Scientist: The target is a DUF1540 domain-containing protein from Clostridium, possibly just one domain of it: MDFYKRVEENLKKICEECKFNGTSQCIPSRCIIGFASNAIRTAKIKGQQTIEDGTKLIPQDDMKVYDENLIAKSIASVCALCKECKENHDENCIVSLVRRSLENTHLKEDIIYPGNILMYLVNVAEQDRAFSEKIRNEYIQIMEEYKKQLHIDKSVIF

Our starting design is a 63-residue minibinder: NNFSKEDLKLIKMQLEFLVEQLIEAKENGDDEERIKYIESQMEELKSFVGEEEYENILKEVLQ

How does it sit?

Colleague: Mostly along its first helix. Binder L10 lies against target I117, L118, Y139 and I140, and binder I11, M13, Q14 and F17 extend that contact, with Q14 hydrogen-bonding to Y139. Binder D7, K9 and E16 form salt bridges with target R136, E144 and K147, respectively. From the second helix, F48 rests on target L118, M119 and V122. These structures, and every outcome we discuss, come from computation rather than laboratory measurement.

Scientist: What happens with the binder swaps I11L/R34Y?

Colleague: Predicted binding is reduced. I11 rests on target L118, while R34 sits near the like-charged target K86. Tyrosine would remove that repulsion, but the candidate has no reliable pose, so neither swap's effect can be traced.

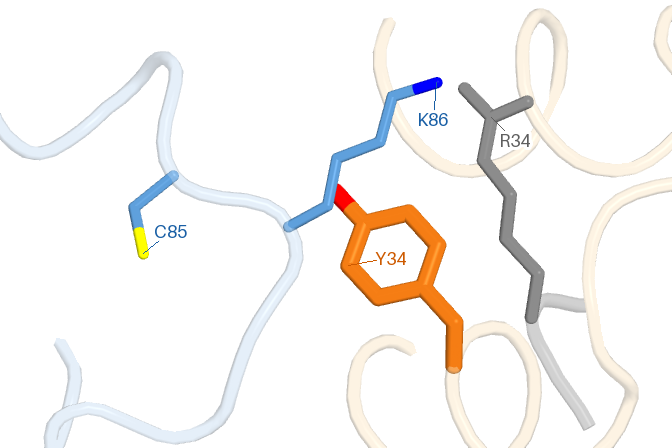
R34Y beside target C85 and K86, with the old side chain gray, the new one orange and target residues blue. Here and below, any dashes link polar atoms that lie close in one sampled model; only those that persist from model to model count as bonds in the text.

Scientist: And I11E/M13K/Q14F?

Colleague: It is predicted to be strongly deleterious, and its placement is uncertain. Plausibly, charges suit neither I11's spot on target L118 nor M13's against target I140 and M143. Phenylalanine also cannot make Q14's hydrogen bond.

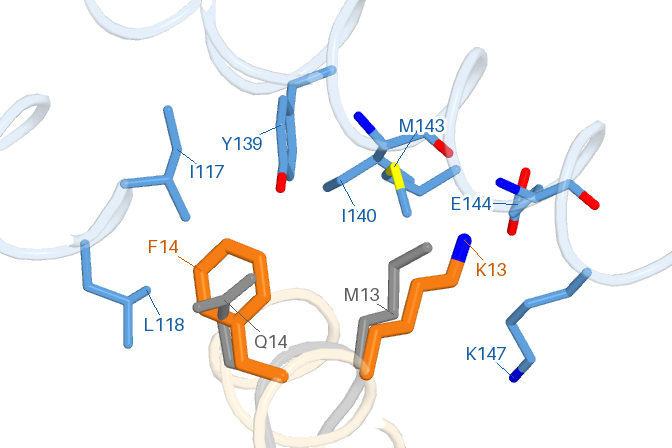
Q14F and M13K laid onto the earlier pose, near target I117, L118, Y139, M143 and E144.

Scientist: How does L10A/E16D/E20R fare?

Colleague: It is predicted to bind far worse, with no dependable pose. Alanine would leave much of L10's hydrophobic site empty, my main suspicion. But aspartate also shortens the side chain reaching target K147, and arginine reverses the charge of E20, which has no stable contact.

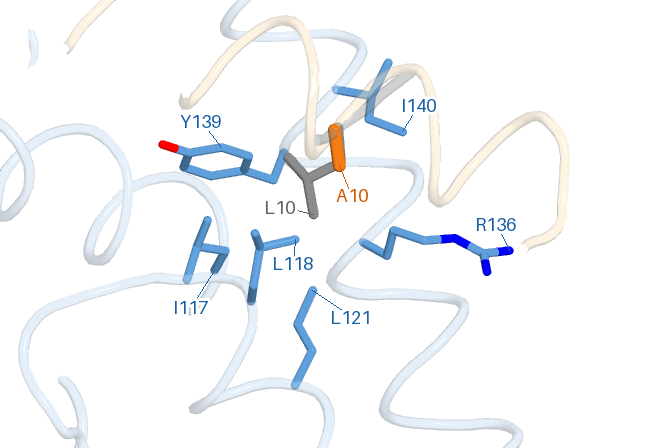
L10A laid onto the earlier pose, among target I117, L118, Y139 and I140.

Scientist: What about L10E/E16D?

Colleague: This is expected to reduce affinity sharply. The pose is unresolved, but burying a carboxylate among leucine's nonpolar neighbors should be costly. E16D comes along again, so its own effect remains unknown.

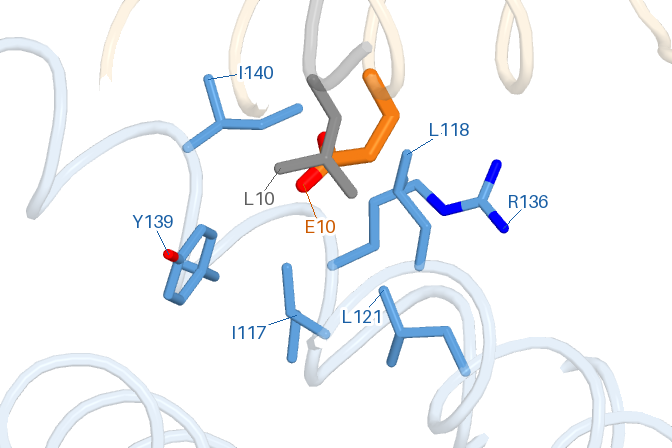
L10E amid target I117, L118, Y139 and I140.

Scientist: Suppose we take I11Y/Q41Y.

Colleague: That underperforms in silico. I11 contacts target L118, and Q41 only grazes target G115 and N116. Bulky rings may crowd this area, though there is no trustworthy pose to check.

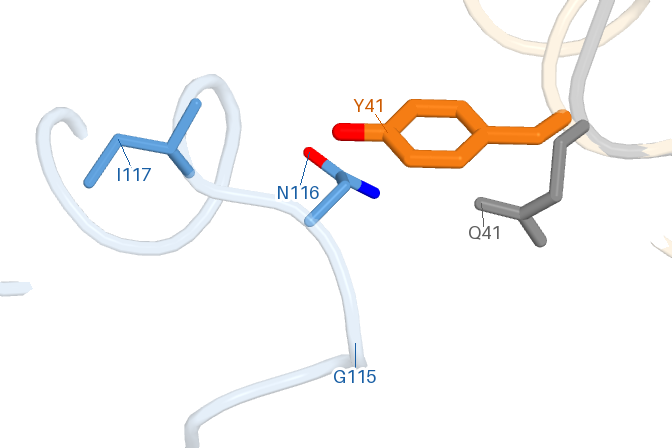
Q41Y near target G115, N116 and I117.

Scientist: What does E6P/R34W do?

Colleague: It is predicted to be deleterious. E6 leans on target R136, and proline would remove its charge and constrain the helix's start. Tryptophan would end the repulsion from target K86. With the placement uncertain, I cannot apportion the loss.

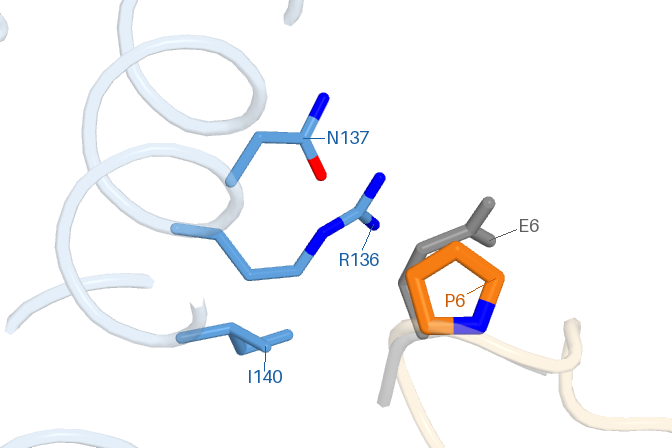
E6P beside target R136, N137 and I140.

Scientist: And Q21D/E44M?

Colleague: Predicted binding is improved, making this the current lead. Binder Q21 only brushes target K86, whereas D21 forms a salt bridge with it. M44 keeps a light touch on target N116 and adds one on M119, and binder F17 gains contact with target K147. The charge pairing is an appealing explanation, but either swap could contribute.

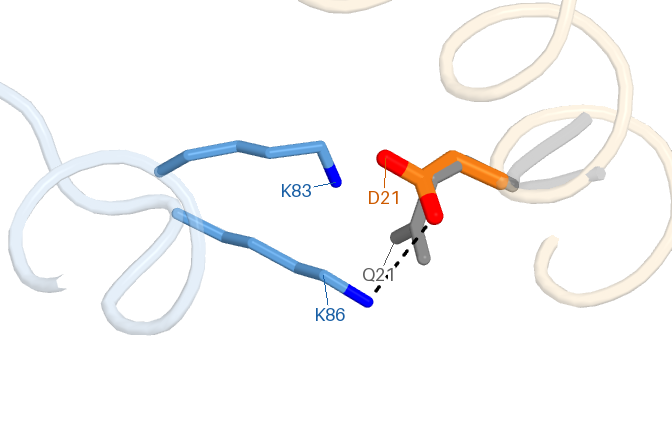
Q21D near target K83 and K86.

Scientist: From there, what about M44E/F48R?

Colleague: It is predicted to bind worse. F48 covers target L118, M119 and V122, while arginine retains only M119. The restored E44 just skims M119. Trading nonpolar side chains for charges probably leaves this greasy patch poorly covered.

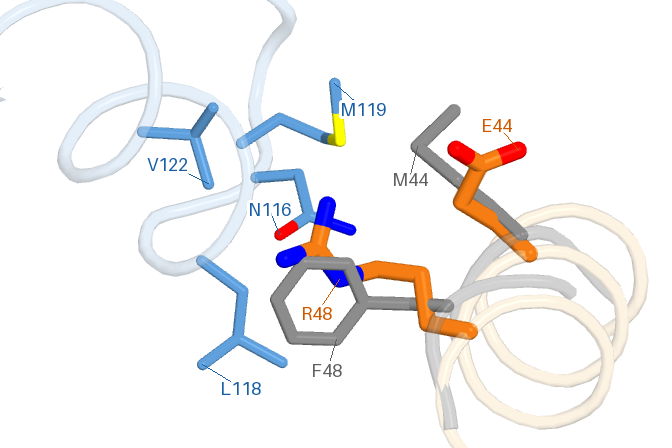
F48R and M44E facing target N116, L118, M119 and V122.

Scientist: How about S4M/L10Y?

Colleague: Predicted binding is greatly reduced, and no pose is convincing. In the current lead, S4 only brushes target R136, whereas L10 is surrounded by target side chains. Tyrosine may be too large there, suggesting that shape matters alongside hydrophobicity.

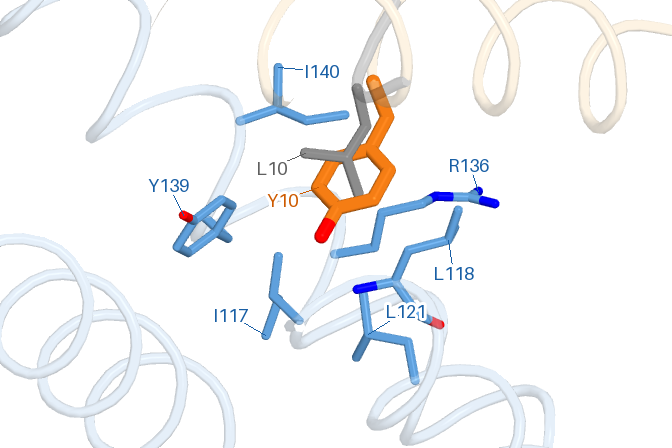
L10Y among target I117, L118, Y139 and I140.

Scientist: What comes of E20D/I23V?

Colleague: It outperforms in silico, and both swaps are kept. Each trims a side chain while preserving its character. Neither position holds a stable target contact before or after, so the contacts leave this gain unexplained.

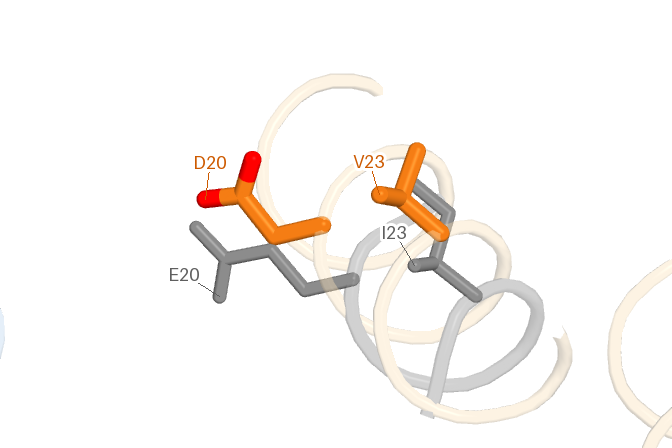
E20D and I23V, with no target residue close enough to be drawn.

Scientist: And E16H/Q41N?

Colleague: The pair is expected to reduce affinity. H16 still lies against target K147 but loses the salt bridge, as a mostly uncharged side chain would. That seems the likelier cause, since N41 merely gives up a faint touch on target G115.

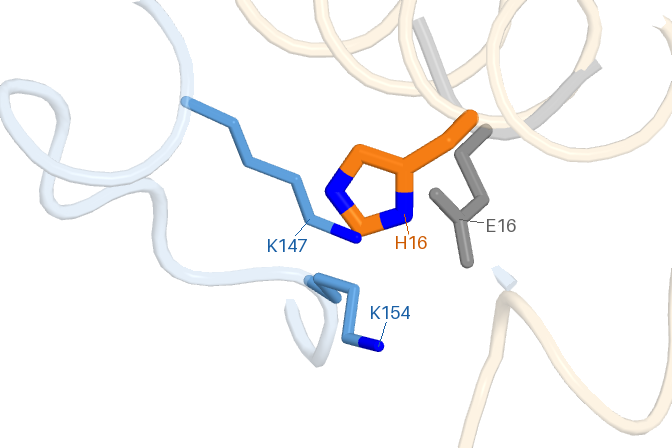
E16H near target K147 and K154.

Scientist: What is the result for K9H/M13L?

Colleague: It is predicted to be beneficial and becomes the current lead. H9 stays against target I140 and E144, replacing the salt bridge to E144 with a hydrogen bond. L13 keeps methionine's contacts with target M143 and E144. Leucine favors helices and is less flexible, which might help, but the contacts show no clear cause.

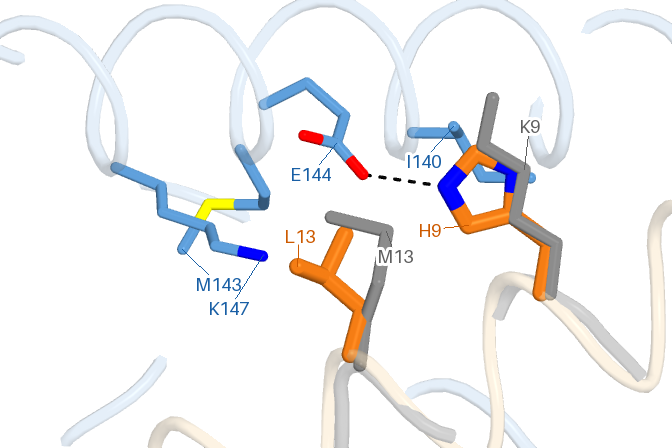
M13L and K9H alongside target I140, M143, E144 and K147.

Scientist: How does E6K/I11V/L45F compare?

Colleague: It underperforms badly in silico. K6 still touches target R136, now positive against positive. The smaller V11 hardly reaches target L118, and binder L10 loses that contact too. F45 gains packing on target N116 and L118, and binder Q14 on target Y139, but these apparently cannot offset the charge mismatch, the looser grip, or both.

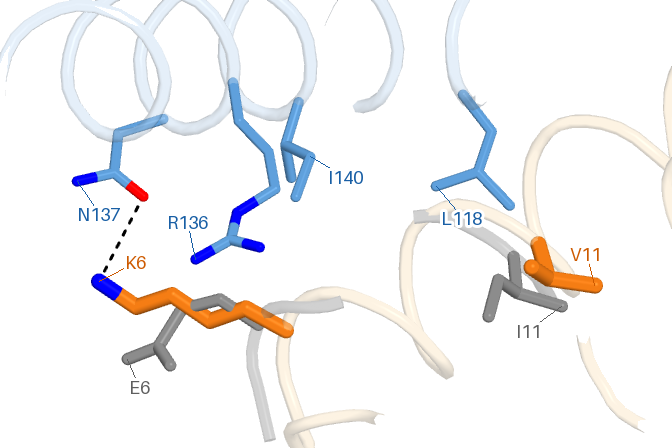
E6K and I11V near target R136 and L118.

Scientist: What about L13F/Q14K?

Colleague: It is predicted to bind much worse, without a credible pose. Phenylalanine may overfill L13's place against target M143. Lysine would alter Q14's hydrogen bond to target Y139 and bring positive charge near target K83.

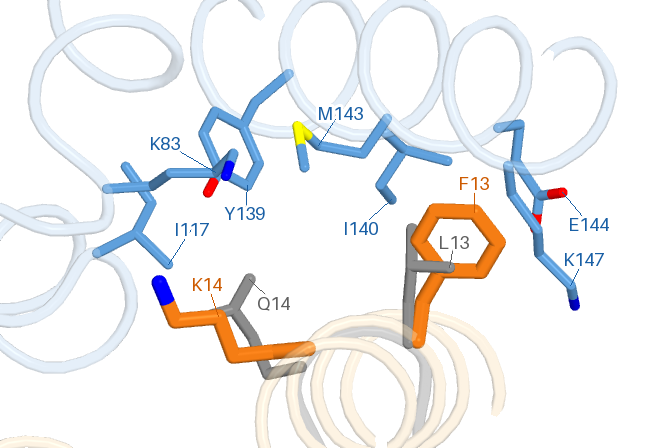
L13F and Q14K laid onto the earlier pose, near target K83, Y139, M143 and E144.

Scientist: And L10D/I11V?

Colleague: Expect a large drop in predicted affinity. The placement is again uncertain, but aspartate would put charge against target L118, Y139 and I140, while valine offers L118 less surface. Every replacement of L10 has come in a heavy loss, though always with other swaps.

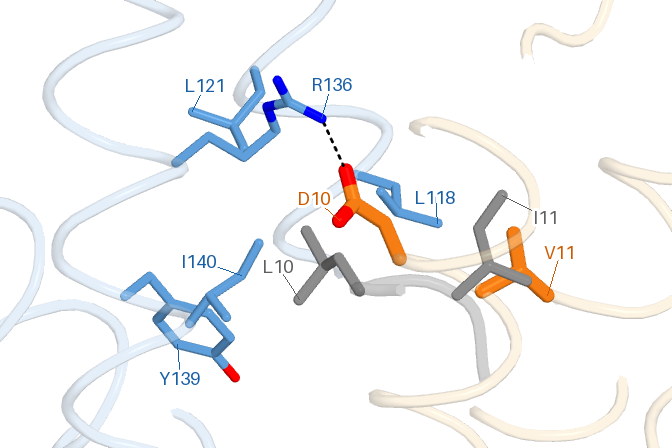
L10D and I11V facing target L118, Y139 and I140.

Scientist: What happens with Q14E/M44W?

Colleague: This is expected to enhance affinity, and both carry forward. E14 keeps glutamine's contacts with target I117 and L118 and its hydrogen bond to Y139, and similar shape plus negative charge adds a salt bridge to target K83. Where M44 only grazed target N116, W44 spreads over N116, L118 and M119. Both changes look useful, although binder F17 loses contact with target K147, and binder F48 with target M119.

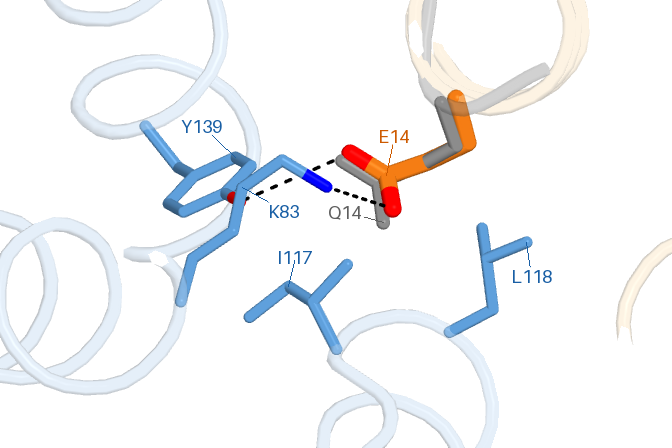
Q14E among target K83, I117, L118 and Y139.

Scientist: How does L18T/E24M/E43Q do?

Colleague: It is predicted to be neutral, so the current lead stays. None of these positions engages the target consistently, before or after. Binder F17 and F48 recover the contacts they just lost, without evident benefit.

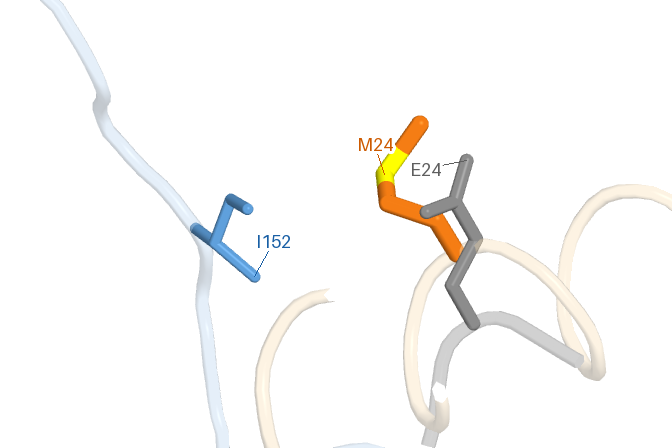
E24M near target I152.

Scientist: And E16D/L18T/E27V?

Colleague: It is predicted to bind better and is carried forward. D16 keeps the salt bridge to target K147 and adds one to K154. V27 meets target I157, which E27 did not, while T18 makes no lasting contact. Binder V19 gains target K154 and F158, and binder F17 regains target K147. Engaging the target's C-terminal stretch probably explains the gain. It also suggests that the L10 swaps drove the earlier losses involving E16D, although the background differs.

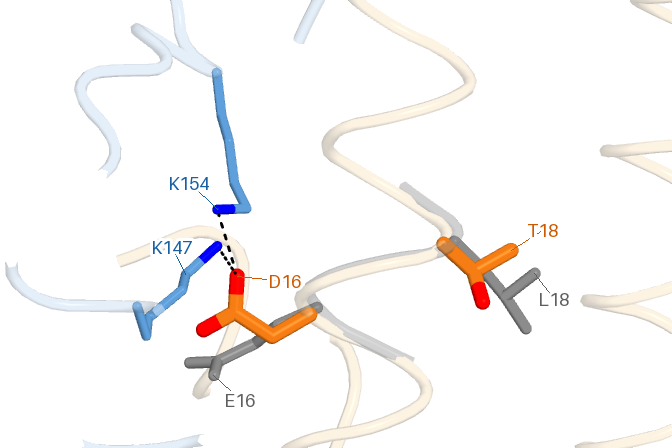
E16D and L18T, with target K147 and K154.

Scientist: Which design comes out best overall?

Colleague: That candidate, which is predicted to bind far better than the start and has a confidently modelled interface. Relative to the start, it carries K9H/M13L/Q14E/E16D/L18T/E20D/Q21D/I23V/E27V/E44W: NNFSKEDLHLIKLELDFTVDDLVEAKVNGDDEERIKYIESQMEWLKSFVGEEEYENILKEVLQ

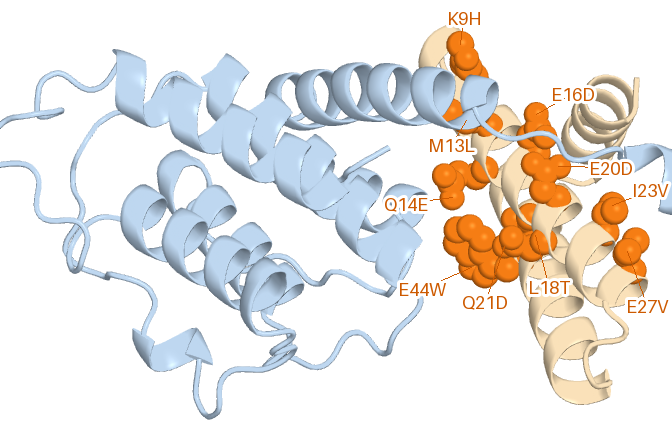
The final complex, with the target pale blue, the binder pale orange and side chains that differ from the start as orange spheres.

Scientist: So what does this target want from a binder?

Colleague: The predictions favor a well-fitted hydrophobic core: binder L10 against target I117, L118, Y139 and I140, I11 on target L118, and L13 on target M143. Binder F17 lies across target K83, M143, Y146, K147 and L150, while the aromatic W44 and F48 cover the patch around target L118 and M119.

Around that core, they favor acidic binder residues facing the target's positive charges: D7 with R136, E14 with K83, and D16 and D20 with K147 and K154. Binder H9 hydrogen-bonds to target E144. Further along, the small nonpolar V19, V23 and V27 meet the target stretch from I152 to F158. D20 and V23 show their contacts only in the final model, where D21's earlier salt bridge no longer appears.

Since swaps always come in groups, single-position advice is inference. The predictions argue against shrinking, enlarging or charging binder L10, replacing I11, putting positive charge at 6, 13, 14 or 48, placing bulky rings at 13 or 14, and giving up the acid at 16.